The target is a bacterial molybdopterin adenylyltransferase, an enzyme of molybdenum cofactor biosynthesis. The site is made largely of loops, with contributions from helices and strands, and it mixes charged side chains with small polar residues and a few hydrophobic ones.

Target sequence: MKVVVVTISDRASRGAYEDLSGPEIERLVLARFPDAEVSRRVVPDEPESILAALEAGSAADVILTTGGTGLSPRDITPEVTREFCDRETPGIAEALRTQSYAETPAAMLSRGYAGLKGSCLVVNFPGSLKAGSRCMEVLGPVLDHALRMIRGEGH

Starting design, a minibinder of 92 residues: MPPPRTAEELEPFAYLLVRRLLREYAAIGDPEAEAALATARDLEDLFPVIGPMELEDLFADAEEEAGGPFPEEVREALDRVLLRIVDWHRRQ

The two are predicted to dock like this:
């Protein structure tokens, strides 16, 4: 399993501080899938930078993004992801929000998207460290099955 | 909450922003938010419950509410606080 983690943060991409969200998601992925190959990118909240990161990661099995899913005008990750993807997987995004909503109604303010670019699954995570763990608890159990279906192994 | 004008005003302002977020979570039953609000006395007491990207987003929201960017010295003070949050989390 090849996984690309994309952190979207203006300040982290400039080196104003070290990204903590990407490494935490990597740790969670490897804890569940010890044989996974994980790479990380940090990009600014710019449409072209986000798109370039998604395109560069599109050969992977999964792209997980963190950041840019809120209500701010600079939170554009869902829109860039939706334009990048060929098909929506709305059940994934819905499940992430529903599970997070059970712990905090603030989860319904997330505009996270999930979809496919060819055979690559792309899933938006919220930017908080706590949300990353929660999202992986929802996505992790179904991820291997989802990738098999994407590869056509469940015709 | 009045916008910060100086570097010295940043940390008290950030403390209030994070508490505002935690009060929203506590209102819907988040036990970690309730515990943090009960014990925190300053921004450093809140470092366990917030990451740097989350505080960055709260500040961006606050700048939008204020109608524009805060003064440069305030934004530079934010960068220093974000580094402290990162350093705290790395030491855990």
């Amino acid at each position: 399993m090849k996984v690309v983690v994309v952190t979207i943060s203006d300040r982290a991409s400039r080196g104003a501080y070290e990204d903590l969200s990407g490494p935490e998601i990597e740790r969670l992925v490897l804890a569940r899938f010890p044989d996974a190959e994980v790479s990380r990118r940090v990009v600014p909240d710019e449409p072209e930078s986000i798109l370039a990161a998604l395109e560069a990661g599109s050969a992977a099995d999964v792209i997980l993004t963190t950041g840019g899913t809120g209500l701010s005008p600079r939170d554009i990750t869902p829109e860039v992801t939706r334009e990048f993807c060929d098909r929506e997987t709305p059940g994934i995004a819905e499940a992430l929000r529903t599970q997070s909503y059970a712990e905090t109604p603030a989860a319904m303010l997330s505009r996270g998207y999930a979809g496919l670019k060819g055979s690559c699954l792309v899933v938006n995570f919220p930017g908080s460290l706590k949300a990353g763990s929660r999202c992986m608890e929802v996505l992790g159990p179904v991820l291997d099955h989802a990738l098999r279906m994407i590869r056509g192994e469940g015709h | 909450m009045p916008p910060p004008r100086t570097a010295e005003e940043l940390e008290p302002f950030a403390y209030l922003l994070v508490r505002r977020l935690l009060r929203e979570y506590a209102a819907i039953g988040d036990p970690e938010a309730e515990a943090a609000l009960a014990t925190a006395r300053d921004l450093e007491d809140l470092f366990p419950v917030i990451g740097p990207m989350e505080l960055e987003d709260l500040f961006a929201d606050a700048e939008e509410e204020a109608g524009g960017p805060f003064p440069e010295e305030v934004r530079e003070a934010l960068d220093r606080v974000l580094l402290r949050i990162v350093d705290w989390h790395r030491r855990q």

The binder meets the site mainly through its helices 4 and 5. Helix 4 reaches target residues T7, S9, R11 and G127, helix 5 runs past target R11 and E18, and both rest against target Y17 and L20. All structures here are computed, and the effects on binding are estimates that no experiment has checked. Each mutant is compared with the reference, the best design up to that point, which at first is the starting design. Substitutions always refer to the binder.

What does E56Y do in helix 4? It is expected to reduce affinity greatly. Binder E56 forms a salt bridge with target R11 and hydrogen bonds with target S9, Y17 and the backbone of R11. The mutant cannot be placed reliably on the target, so its contacts are unknown, but a bulky, neutral tyrosine probably cannot replace a carboxylate that serves so many partners.

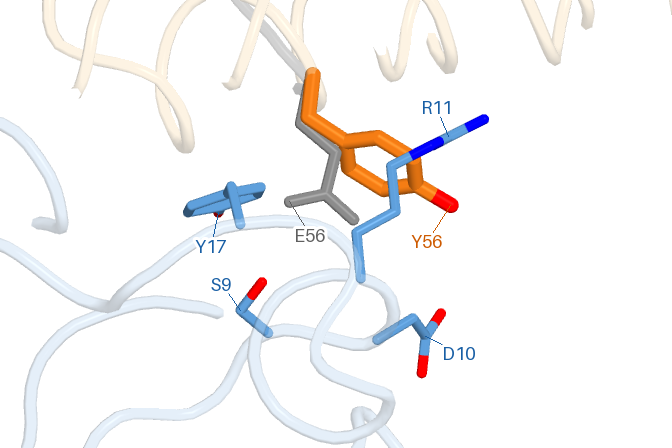
E56Y laid onto the earlier design's pose, with the old side chain in gray, the new one in orange and target S9, D10, R11 and Y17 in blue. Only one of the repeated predictions is pictured each time, with dashes for its possible hydrogen bonds; the discussion ignores those that don't recur across predictions.

How does V86E fare in helix 5? By the score it is far inferior to the reference. Binder V86 sits against target Y17 and L20, and with glutamate there the model finds no dependable binding arrangement. A likely reason is the cost of pressing a charge against an aromatic ring and a leucine, with the acidic target E18 close by.

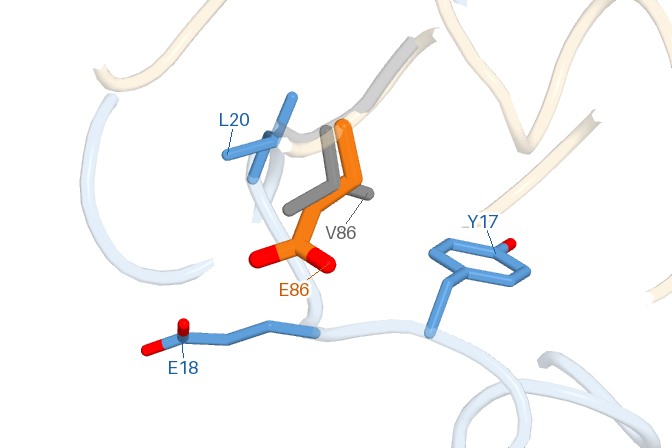
V86E beside target Y17, E18 and L20.

What follows from combining P52Y/R75Y/L83V? This mutant is inferior by the score. In the reference, binder P52 contacts target Y17 and L20, binder L83 also leans on Y17, and binder R75 only grazes target R11. The mutant's placement is uncertain. Resizing two side chains around Y17 may spoil the fit, but the loss cannot be assigned to any one substitution.

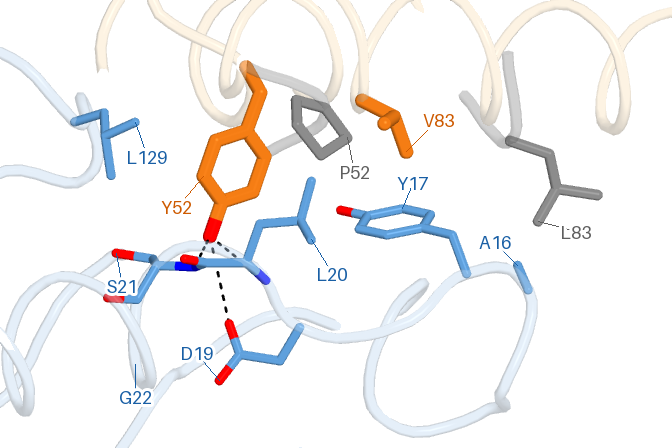
P52Y and L83V with nearby target residues, including A16, Y17, L20 and L129.

Where does D61P/L78I/D79A rank? It is far inferior by the score. Binder D79 forms a salt bridge with target R11, whereas binder D61 and L78 make only marginal contact with target S72 and R11, respectively. No trustworthy complex emerges for the mutant. Alanine cannot keep the salt bridge, and proline may distort helix 4, so either could contribute.

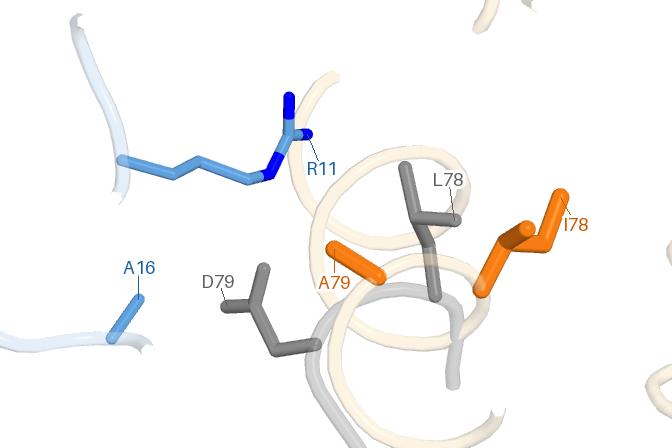
D79A and L78I laid onto the earlier design's pose, with target R11 and A16.

What is the effect of M53H? It is expected to reduce affinity, so the starting design remains the reference. Binder M53 lies among target T7, S9, G67 and G127, and its backbone hydrogen-bonds to target Y17. The position of the histidine is too uncertain to interpret. Plausibly a flexible, unbranched chain fits between these small residues more easily than a rigid ring.

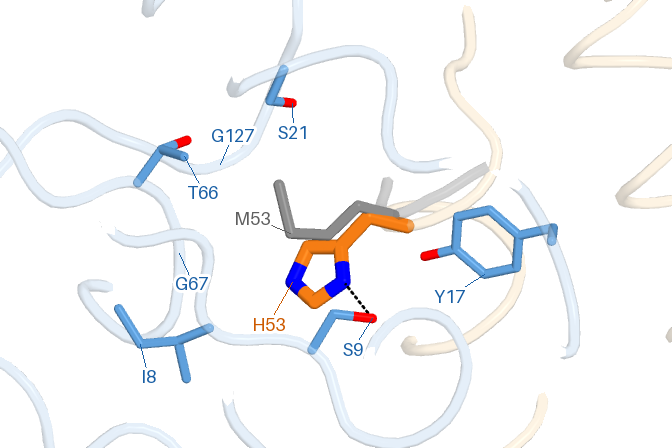
M53H among target I8, S9, Y17, S21, T66, G67 and G127.

How does L83Q compare? It is far superior by the score and becomes the reference. Where leucine rests on target Y17, glutamine hydrogen-bonds to both the backbone and the side chain of target E18. Binder D79 also gains contact with target A16, and binder V86 with E18, although binder D87 now lies near the like charge of E18. The amide seems to secure helix 5 to this target loop through bonds that leucine cannot make.

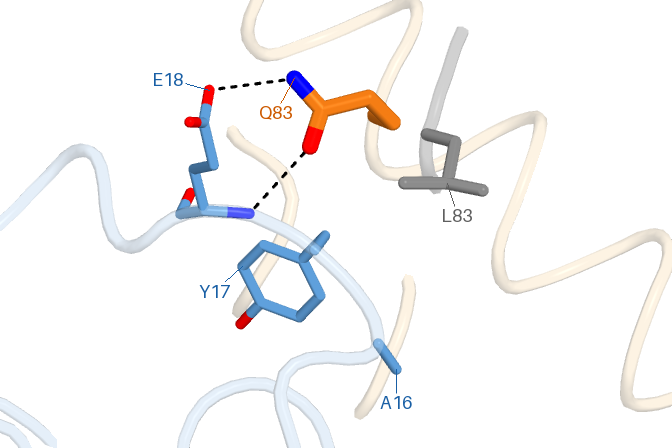
L83Q next to target A16, Y17 and E18.

With Q83 in place, what does R75Q do? It is expected to enhance affinity and is carried forward. Binder R75 hardly reaches target R11, whereas glutamine forms a hydrogen bond with it. Elsewhere, a salt bridge appears between binder E64 and target R74. Taking a positive charge away from the neighborhood of R11 may matter as much as the new hydrogen bond.

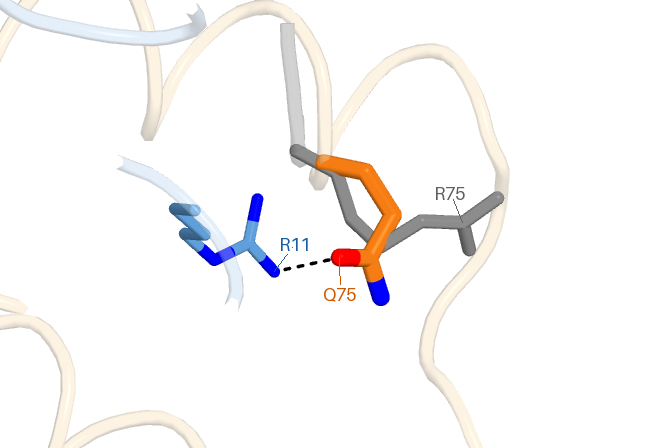
R75Q and target R11.

What happens with P48V/F59L/Q75R? A large reduction in affinity is expected. Binder position 48, in a loop, has no lasting contact with the target as either proline or valine. F59L removes a glancing contact with target R11, and Q75R gives up the hydrogen bond to that residue. The return of arginine fits the previous comparison, but the other substitutions may add to the loss, perhaps by changing the binder's own structure.

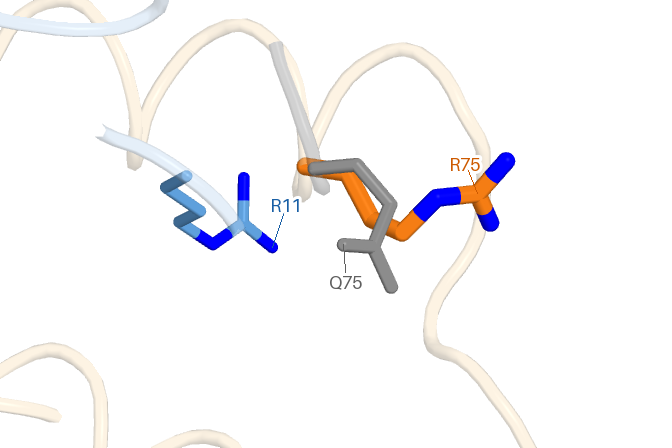
Q75R and target R11.

How does I28L/D57R/A60D perform? It is superior by the score, and all three substitutions enter the reference. Binder D57 sits near the like charge of target D75, whereas R57 forms salt bridges with target D45 and D75 and lies against target S72 and R74. Binder L28 keeps the contact with target P105 but not A106. Binder D60 trades alanine's contact with R74 for a place near the acidic target D10, and binder D61 and E64 lose their salt bridges to R74. The charge reversal at 57 is the most plausible source of the gain, although this mutant does not isolate it.

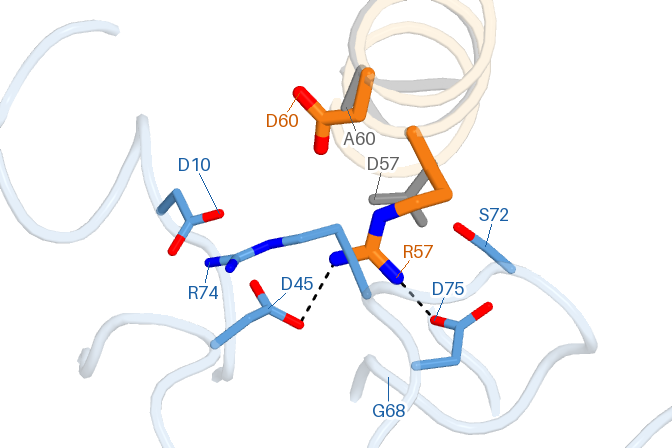
D57R and A60D with target D10, D45, G68, S72, R74 and D75.

What comes of V86I? The mutant is far inferior by the score. Valine touches target Y17, E18 and L20, while isoleucine keeps Y17 and E18 but loses L20. Binder P52 loses its contact with L20 as well. The space appears to be so closely fitted that one extra methylene group disturbs the neighboring packing. Taken with V86E, this suggests that size matters here as well as hydrophobicity.

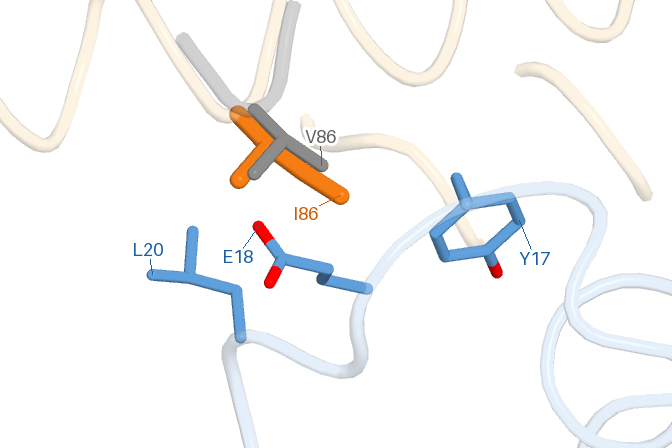
V86I beside target Y17, E18 and L20.

How does the design respond to R57E? Affinity is expected to fall sharply. The arginine's salt bridges to target D45 and D75 disappear, and glutamate puts a negative charge near D75. Binder M53 also loses contact with target T7. Binder E56 and D60 gain salt bridges with target R11, evidently without making up the difference. This single substitution supports the inference that the acidic patch favors a positive partner.

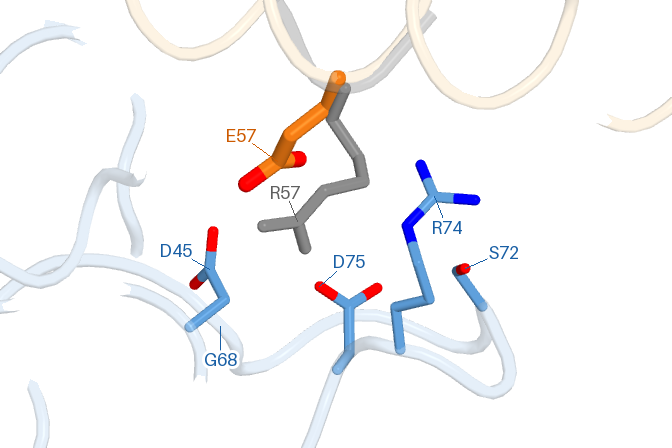
R57E with target D45, G68, S72, R74 and D75.

Where does L78S stand? It is about level with the reference by the score and is not kept. Leucine rests against target R11, and serine hydrogen-bonds to it instead. Meanwhile binder Q75 loses its own hydrogen bond to R11, and binder E56 comes near the like charge of target D45. One way of engaging the arginine seems to be exchanged for another of similar value.

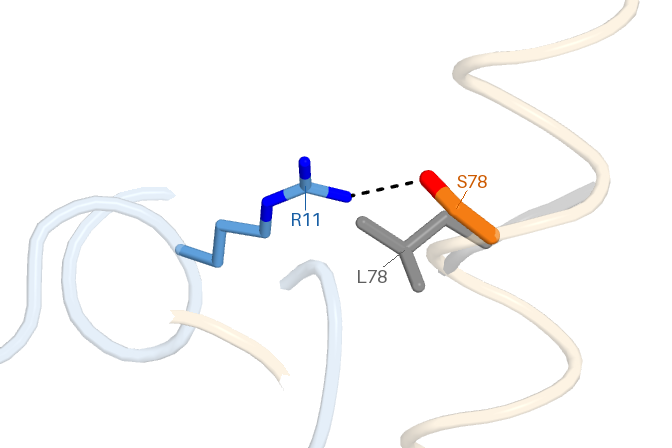
L78S and target R11.

What about Q75Y? Predicted affinity is essentially unchanged, and glutamine stays. Tyrosine lies against target R11 in place of the hydrogen bond, and binder E56 again approaches target D45. Since glutamine and tyrosine do about equally well and arginine does less well, avoiding a positive charge here may count for more than the kind of contact made.

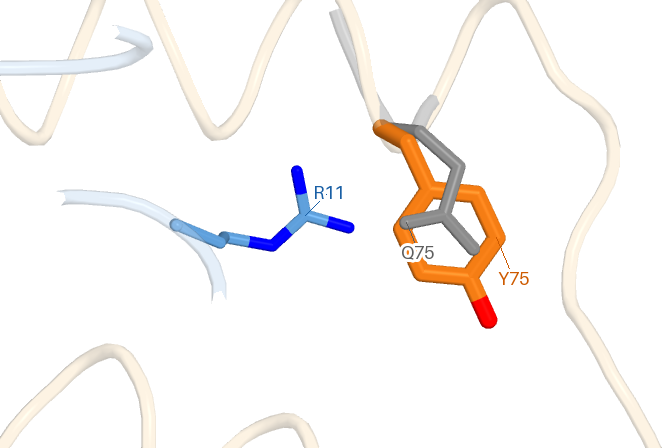
Q75Y and target R11.

How does A38E/M53Q/L78F rank? It roughly ties with the reference by the score, so none of its substitutions is adopted. Binder position 38 has no consistent target contact before or after, and binder F78 rests on target R11 as leucine does. Binder Q53 keeps methionine's contact with target G127, loses T7, and hydrogen-bonds to target S21, T66 and the backbones of I8 and T66. Binder E56 and D60 also gain salt bridges with R11. The glutamine's polar bonds may repay the lost packing, though opposing effects among the substitutions cannot be excluded.

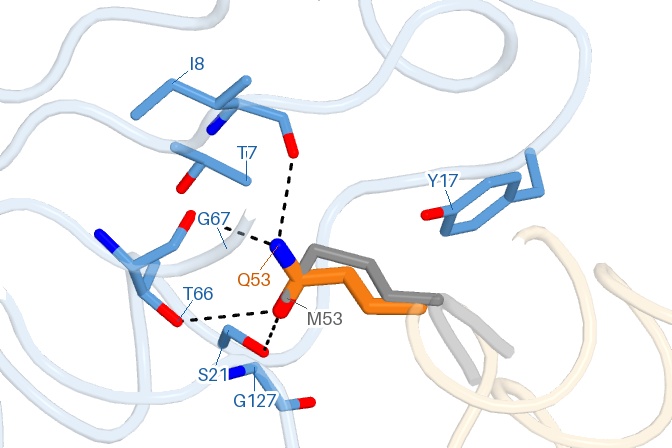
M53Q among target T7, I8, Y17, S21, T66, G67 and G127.

What does M53E do? It is expected to reduce affinity greatly. Glutamate hydrogen-bonds to target S21 and touches target G127 and S128, but lacks methionine's contact with target T7. Binder D79 loses its salt bridge with target R11 while binder E56 gains one, and binder R57 comes near the like charge of target R74. Unlike glutamine, glutamate cannot donate hydrogen bonds to backbone carbonyls, and its charge is probably costly to enclose here.

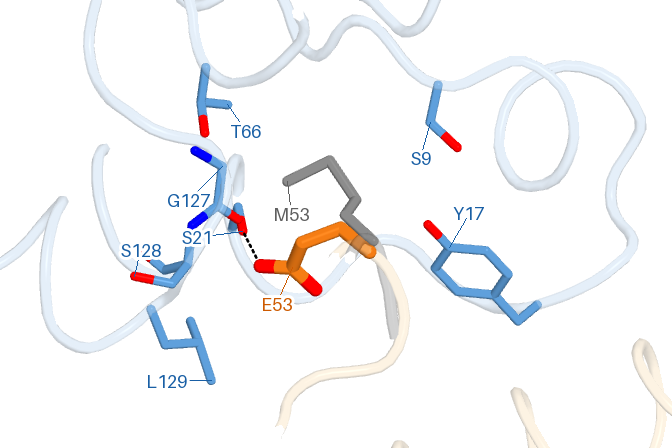
M53E with target S9, Y17, S21, T66, G127, S128 and L129.

The best design of the series carries I28L/D57R/A60D/R75Q/L83Q. It is far superior to the starting design by the score, and its interface is predicted with confidence.

Final sequence: MPPPRTAEELEPFAYLLVRRLLREYAALGDPEAEAALATARDLEDLFPVIGPMELERLFDDAEEEAGGPFPEEVQEALDRVLQRIVDWHRRQ

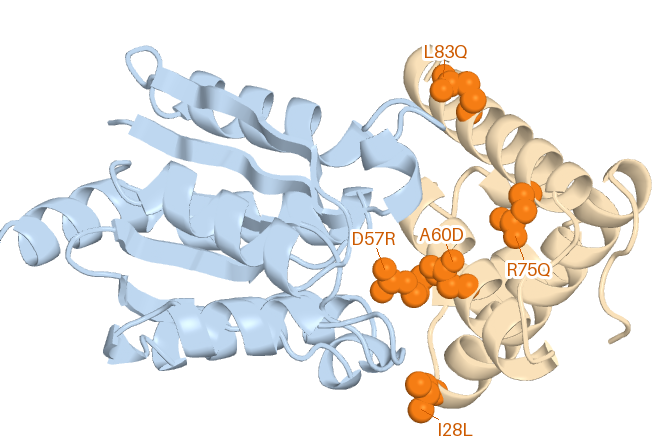
The whole final complex, with the target in pale blue, the binder in pale orange and the side chains that differ from the start as orange spheres.

On binder helix 4, the predictions favor glutamate at 56, to hydrogen-bond with target S9, Y17 and the backbone around R11, and arginine at 57, to pair with target D45 and D75. Position 53 suits a flexible, uncharged side chain: methionine, or possibly glutamine. On helix 5, they favor glutamine at 83 for target E18 and a compact valine at 86 against target Y17 and L20. Near target R11, binder position 75 does best when neutral, as glutamine or tyrosine, and 78 accepts either leucine or serine. Binder P52 on the Y17 and L20 patch, and binder D79 paired with target R11 and R14, appear worth keeping, although neither is varied alone.

The predictions argue against tyrosine at 56, a negative charge at 53, 57 or 86, histidine at 53, arginine at 75, and even the small step up to isoleucine at 86.